Tuning a two-helix minibinder against a MarR family regulator

The starting design is an 82-residue minibinder with two helices at the interface. Its target is a MarR family winged helix-turn-helix transcriptional regulator from Brevundimonas. All structures and binding changes here are computed predictions, not laboratory observations.

Target sequence: MRIAFVARAWITRANALFRGRGYTAAQRAHLYVLASKTKGLTQSELAAILRISEASLSRRIKLSIEEGLVSRHPLSGDGRANLIRLEPKGLDALNASDRVAREDRTRLLAGVTDEELAITAKVLKLLMDRVPQTPERPDA

Starting design: MFLKKKKTKREILEEAFEFALQPVMFTAALKELSKEKKEITKLMKKNPKKKKKYKKLIDEIDEEMDDFSEALVFAKLKEKNQ

Modelled complex:
Amino acid sequence: MRIAFVARAWITRANALFRGRGYTAAQRAHLYVLASKTKGLTQSELAAILRISEASLSRRIKLSIEEGLVSRHPLSGDGRANLIRLEPKGLDALNASDRVAREDRTRLLAGVTDEELAITAKVLKLLMDRVPQTPERPDA
Amino acid sequence: MFLKKKKTKREILEEAFEFALQPVMFTAALKELSKEKKEITKLMKKNPKKKKKYKKLIDEIDEEMDDFSEALVFAKLKEKNQ
């Protein structure tokens, strides 16, 4: 309960930091994936990587195109597939959002020592390795 | 992303901490949202007159779960790059 409350508060805070950009902090993940895949990805491939529905991705891609952050390119050898590619403005937006997130993180962690950060991160990584990664079943 | 300023030692630690914390935190949020979705689905079946209300709540939960799913992927990708 408390950790889920912190998660929701964290997302709310992140969305406030990115106000007016046409996407939430969570939604910038598609820009990050595309930055590492310079040839582009189909919408289906991108939705699978992000683990969101194609409908949700379609909305986010539409907004990103309107903002000039990404573009669609038809595949010449496949008349039915479009590649989504990161535009230079999209890379700039991703870098700017990383800078904003970094600055906020420093403010949130003020007064926490380097040793406390390192120890806590180590413990959290160990817990994530031990907690099952399978999606929850309805009766679980 | 590949053309970045050098990070200080402190900045590297802060980033490692955040991306170690976010998977734990967002996984917990997804688990809670899944449980909440199940509860509302049961209420919708018990009260067909309010189906439209409950469907809107389920749609809102699904959208929030997508946000956390994308954030979780981003955190794991950033952690791997550290």

Binder helix 1 lies across the target's N-terminal helix and its helices from R105 to M128, presenting nonpolar F17, L21 and M25 with charged residues nearby. Binder helix 2 reaches target Y32 and the stretch from L50 to R60. Each trial makes one or more swaps in the best design so far, the incumbent.

Trial 1 pairs R10I with D67L. Binder R10 hydrogen-bonds to the backbone of target L109 and V112 and forms a salt bridge with target D114, while binder D67 bridges to target R60. With both swaps, the predicted verdict for binding is severe impairment. The model finds no dependable placement for the variant. Neither nonpolar replacement can make those bonds, so either could be responsible.

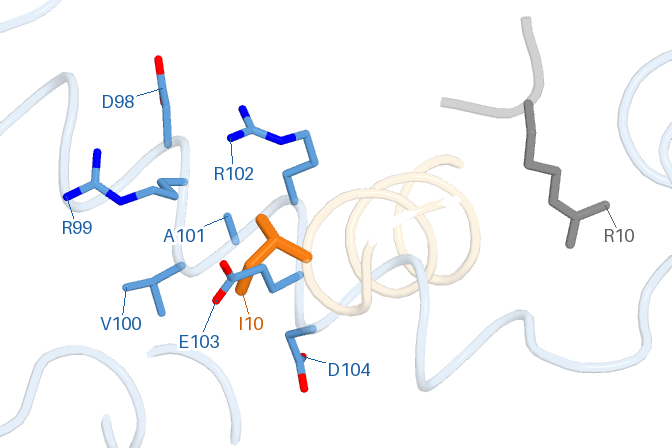
R10I overlaid on the earlier pose near target residues D98 to D104, with the old side chain gray, the new one orange and the target blue. In every panel, a dashed line is a polar contact in that particular model; the text counts only contacts that most of the models share.

Trial 2 combines E14N and M25I. Binder E14 rests against target R105, T106 and L109, hydrogen-bonding to T106, and binder M25 touches target I3, V6, A7 and W10. Against the incumbent, the variant ties on predicted affinity. N14 loses T106 and I25 keeps only W10, but binder Q22 and F26 now also meet target W10, which may compensate. A tie leaves the incumbent in place.

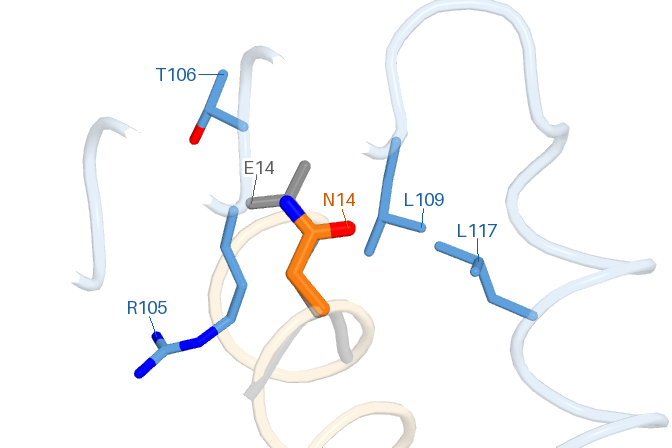
E14N beside target R105, T106, L109 and L117.

Trial 3 brings E64R and D66Q. Binder E64 forms a salt bridge with target R8, and binder D66 sits against target I52 and hydrogen-bonds to S56. With these swaps, computed affinity falls sharply. The binder's position becomes uncertain. An arginine facing target R8 would turn attraction into repulsion, though the longer, neutral glutamine could also be at fault.

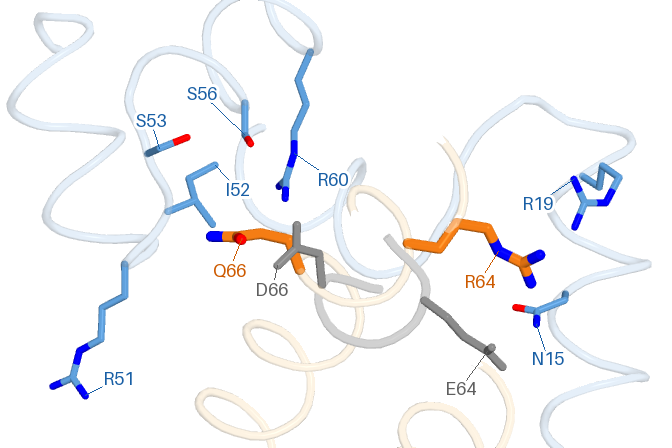
D66Q and E64R, with target residues including I52, S53, S56 and R60.

Trial 4 tries A29V, where the binder's alanine only grazes target A4 and A7. The variant likely ranks alongside the incumbent in predicted binding. The larger valine settles against target A4 while binder E32 loses its contact there, apparently an even trade.

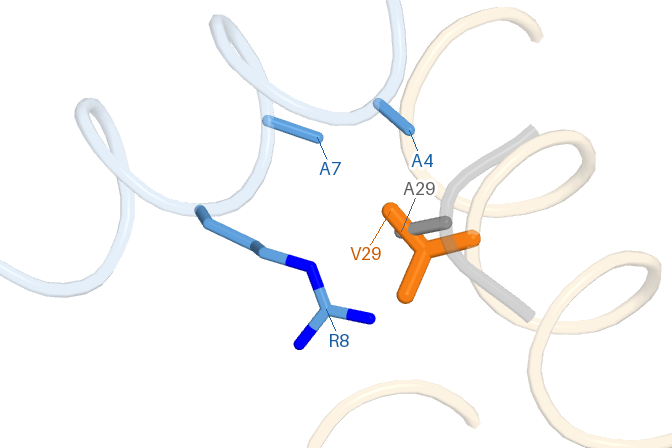
A29V near target A4, A7 and R8.

Trial 5 enlarges two side chains with L13F and F74W. Binder L13 touches target D114 and L117, and binder F74 lies against target R28, A29 and Y32. The modelled verdict is a large impairment of binding. No reliable complex emerges. One or both sites may lack room for the extra bulk.

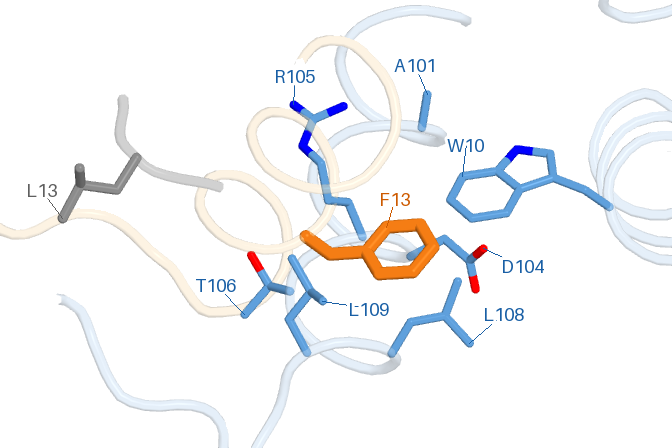
L13F overlaid on the earlier pose, near target residues including R105, T106 and L109.

Trial 6 is S69E, at a binder serine that brushes target L50, R51 and I52. The variant draws level with the incumbent on predicted affinity. E69 forms a salt bridge with target R51, and binder A29 gains contact with target A4. An exposed charge pair may gain little over the same groups surrounded by water.

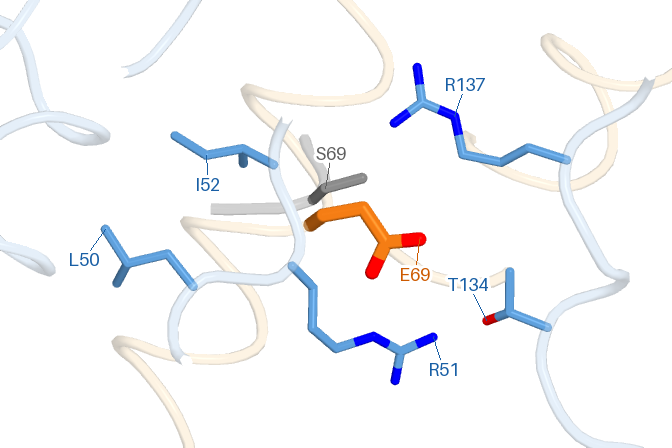
S69E with target L50, R51, I52, T134 and R137.

Trial 7 changes the same lightly engaged serine with S69P. Expected affinity drops steeply. The model cannot place this binder with confidence. Since glutamate is tolerated here, the likely trouble is the backbone: proline lacks the amide hydrogen that a helix needs and could kink helix 2.

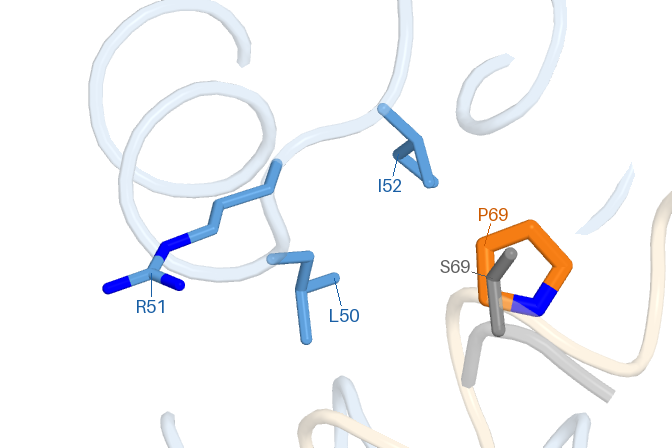
S69P next to target L50, R51 and I52.

Trial 8 tests E79Y, where the binder's glutamate leans on target K125. The variant is predicted to bind about as well as the incumbent. Tyrosine keeps that contact, and binder S69 picks up a hydrogen bond to the backbone of target R51. A ring lying along the lysine seems an adequate substitute for the acid.

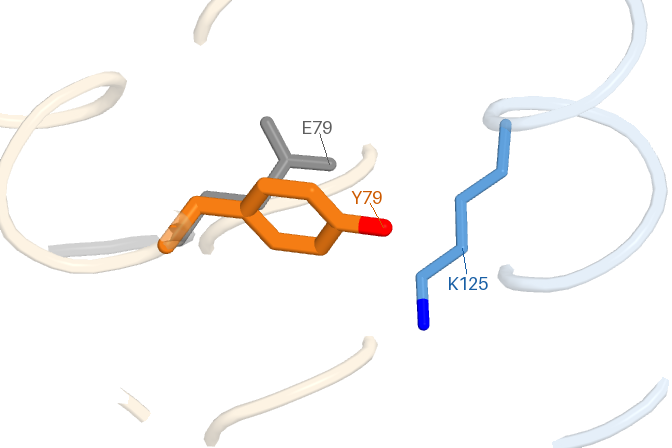
E79Y beside target K125.

Trial 9 joins D66E and N81D. Binder D66 contacts target I52 and S56, and binder N81 hydrogen-bonds to target Y32. The computed verdict is heavy impairment of binding. There is no trustworthy pose to inspect. Both swaps look mild, but glutamate may overreach a short-range hydrogen bond, and aspartate replaces a hydrogen-bond donor with a negative charge. The trial cannot separate them.

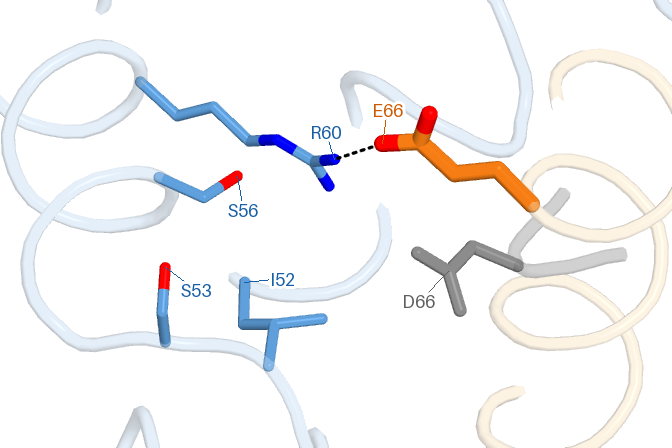
D66E with target I52, S53, S56 and R60.

Trial 10 is Q22M, at a binder glutamine just within reach of target W10. On modelled affinity, the variant ties with the incumbent. Methionine makes no lasting contact with the target, so its added hydrophobicity probably goes unused.

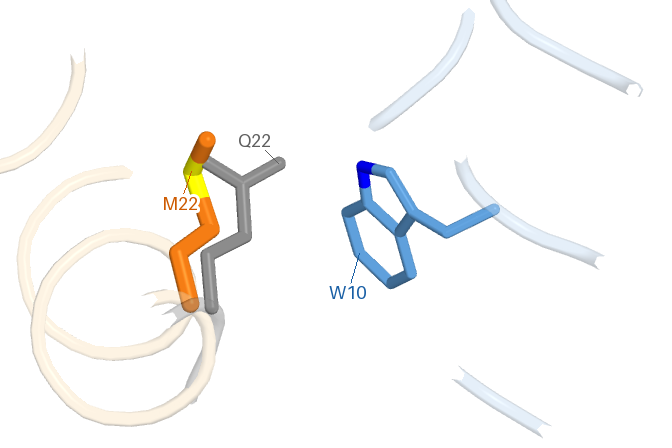
Q22M near target W10.

Trial 11 makes K78R. The binder's lysine lies against target Y32 and forms a salt bridge with target D98. With arginine in place, predicted affinity rises, and the variant becomes the incumbent. R78 keeps Y32 but loses the bridge and sits near the like charge of target R105. Meanwhile binder E14 gains a salt bridge with R105, and binder E15 loses touch with it. That new bridge, or arginine's flat end against the tyrosine, may help, but these mixed contacts do not fully explain the gain.

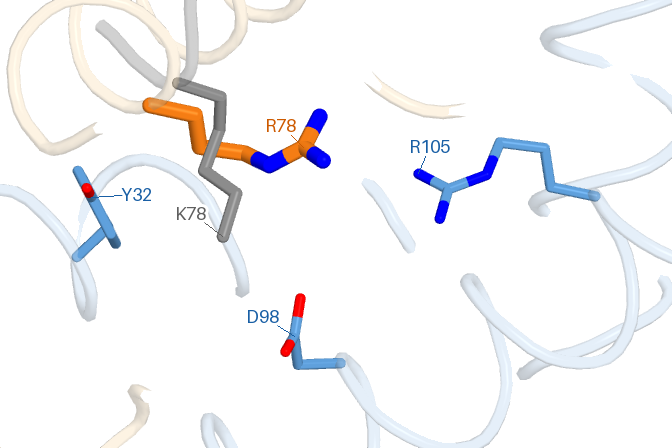
K78R among target Y32, D98 and R105.

Trial 12, now carrying K78R, tries E70V. Binder E70 touches target A26, A29, L50 and I52 and bridges to R60. The variant likely ranks far below the incumbent in predicted binding. Its docking is left unresolved. Valine might seem to suit the nonpolar neighbors, but it offers target R60 no polar partner, and its branched shape is less comfortable in a helix.

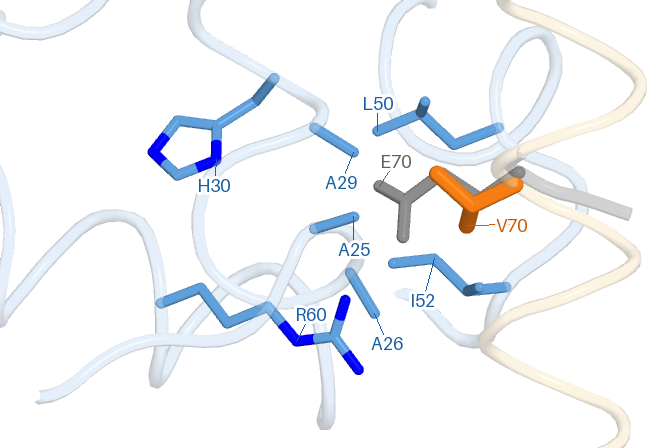
E70V with target residues including A26, A29, L50, I52 and R60.

Trial 13 pairs R10Q with D66N. Binder R10 holds target D114 and the backbone of L109 and V112, while binder D66 now hydrogen-bonds to both target S53 and S56. The predicted verdict is a major impairment of binding. Again no convincing complex forms. Both replacements are polar but uncharged, suggesting that charge or exact geometry matters at one or both sites.

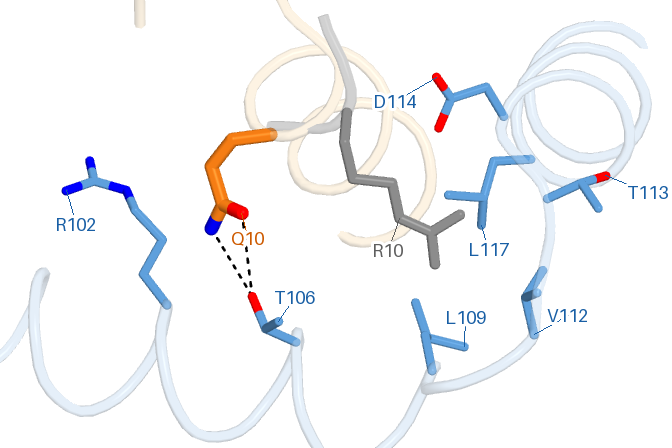
R10Q near target residues including L109, V112, D114 and L117.

Trial 14 combines E79V and N81L. In the incumbent, binder E79 bridges to target K125 and binder N81 hydrogen-bonds to target Y32. The variant loses on computed affinity. V79 has no stable contact, and L81 touches Y32 without the hydrogen bond. Binder M65 gains target P138, but the bridge from binder E14 to target R105 disappears. The lost polar links plausibly add up, although the tolerated E79Y suggests that position 79 need not be charged.

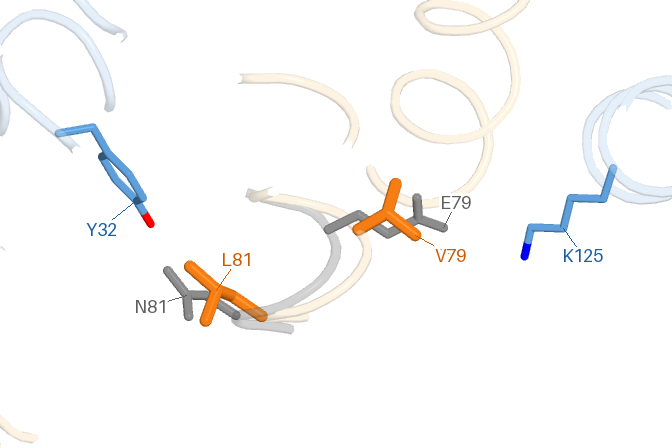
N81L and E79V with target Y32 and K125.

Trial 15 is L21Y, at a binder leucine nestled against target W10 and L124. Predicted affinity plunges. The model no longer settles on a binding arrangement. A larger, rigid ring tipped with a hydroxyl probably fits poorly in this nonpolar spot.

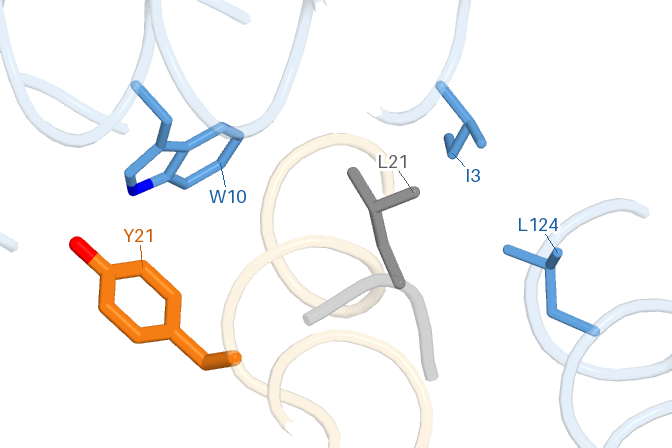
L21Y overlaid on the earlier pose, near target I3, W10 and L124.

Trial 16 introduces A20E, where the binder's alanine meets target A121 and L124. The variant is expected to rank below the incumbent as a binder. E20 keeps both and reaches target K125, but without a salt bridge. Binder D67 gains target A26, while binder E18, F26 and D66 lose links to target W10, A7 and S53 respectively. A larger, charged side chain may nudge the binder out of its seat.

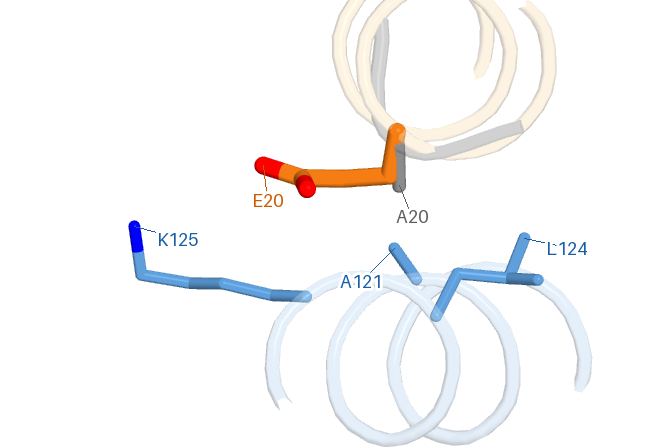
E20 from the A20E swap, beside target A121, L124 and K125.

Trial 17 shortens a side chain with E32D. In the incumbent, binder E32 only skims target M1, A4 and R8. The modelled verdict is a steep impairment of binding. D32 still skims A4 and R8, but the distant links from binder E79 to target K125 and binder N81 to target Y32 vanish. The local contacts do not explain so large an effect, though aspartate's weaker preference for helices may contribute.

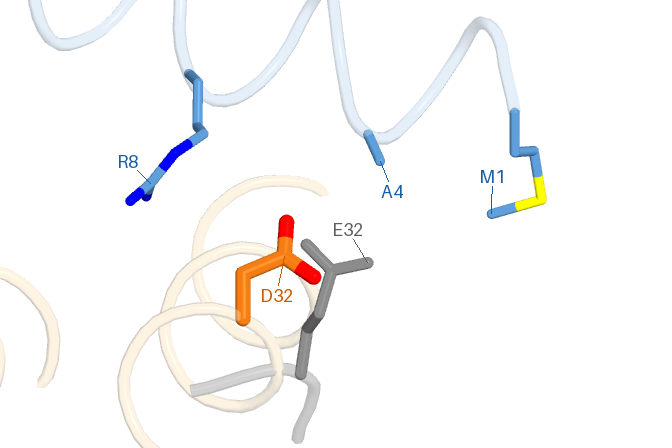
E32D near target M1, A4 and R8.

Trial 18 pairs K31H with E70S. Binder K31 has no persistent target contact, while binder E70 bridges to target R60 amid A26, A29, L50 and I52. Against the incumbent, the variant wins on predicted affinity, and both swaps are kept. H31 just reaches target P135, and S70 touches target L50 and hydrogen-bonds to R60. Unlike valine, serine may preserve a polar link to the arginine while easing crowding, but neither swap is tested alone, so neither can claim the gain.

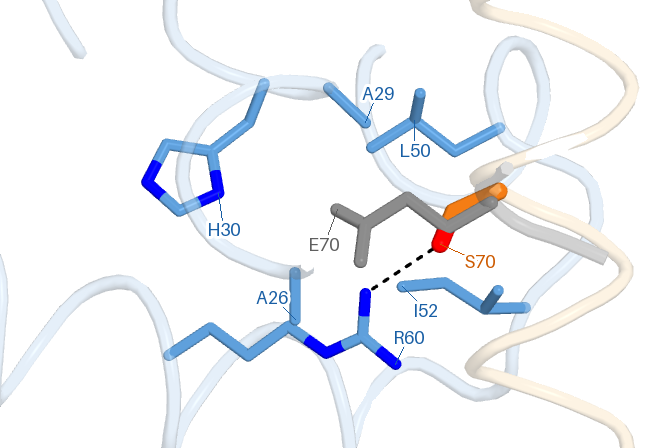
E70S with target residues including A26, A29, L50, I52 and R60.

The best design overall carries K31H, E70S and K78R. It has a confidently modelled interface and is predicted to bind far better than the start.

Final design: MFLKKKKTKREILEEAFEFALQPVMFTAALHELSKEKKEITKLMKKNPKKKKKYKKLIDEIDEEMDDFSSALVFAKLREKNQ

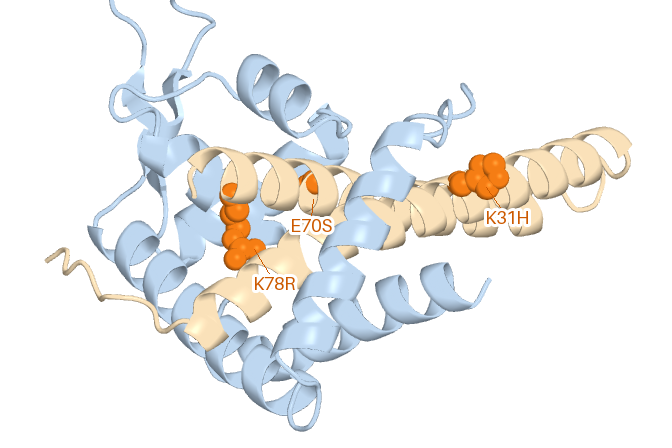
The final complex, with the target pale blue, the binder pale orange and the side chains changed from the start as orange spheres.

The predictions favor a close-fitting nonpolar core. Binder F17, A20, L21, V24, M25 and F26 cover the target's N-terminal helix and its surface from L109 to M128, joined by F68 and, near target Y32, by F74 and L77. Keep position 20 small and position 21 leucine-like.

Around that core, they favor a binder arginine at 10 for target D114 and the nearby backbone, acids at 14 and 18 for target R105, and acids at 64 and 67 for target R8 and R60. They also support retaining binder D66 by target S53 and S56, and N81 by target Y32. Those positions are changed only in pairs or not at all, so their individual worth is uncertain. Arginine is preferred to lysine at 78, and position 70 seems to need a polar partner for target R60, with serine serving alongside H31.

Binder positions 22, 29, 69 and 79 allow some variation with no predicted gain. The predictions argue against proline at 69, valine at 70, aspartate at 32, and extra bulk or charge in the nonpolar core.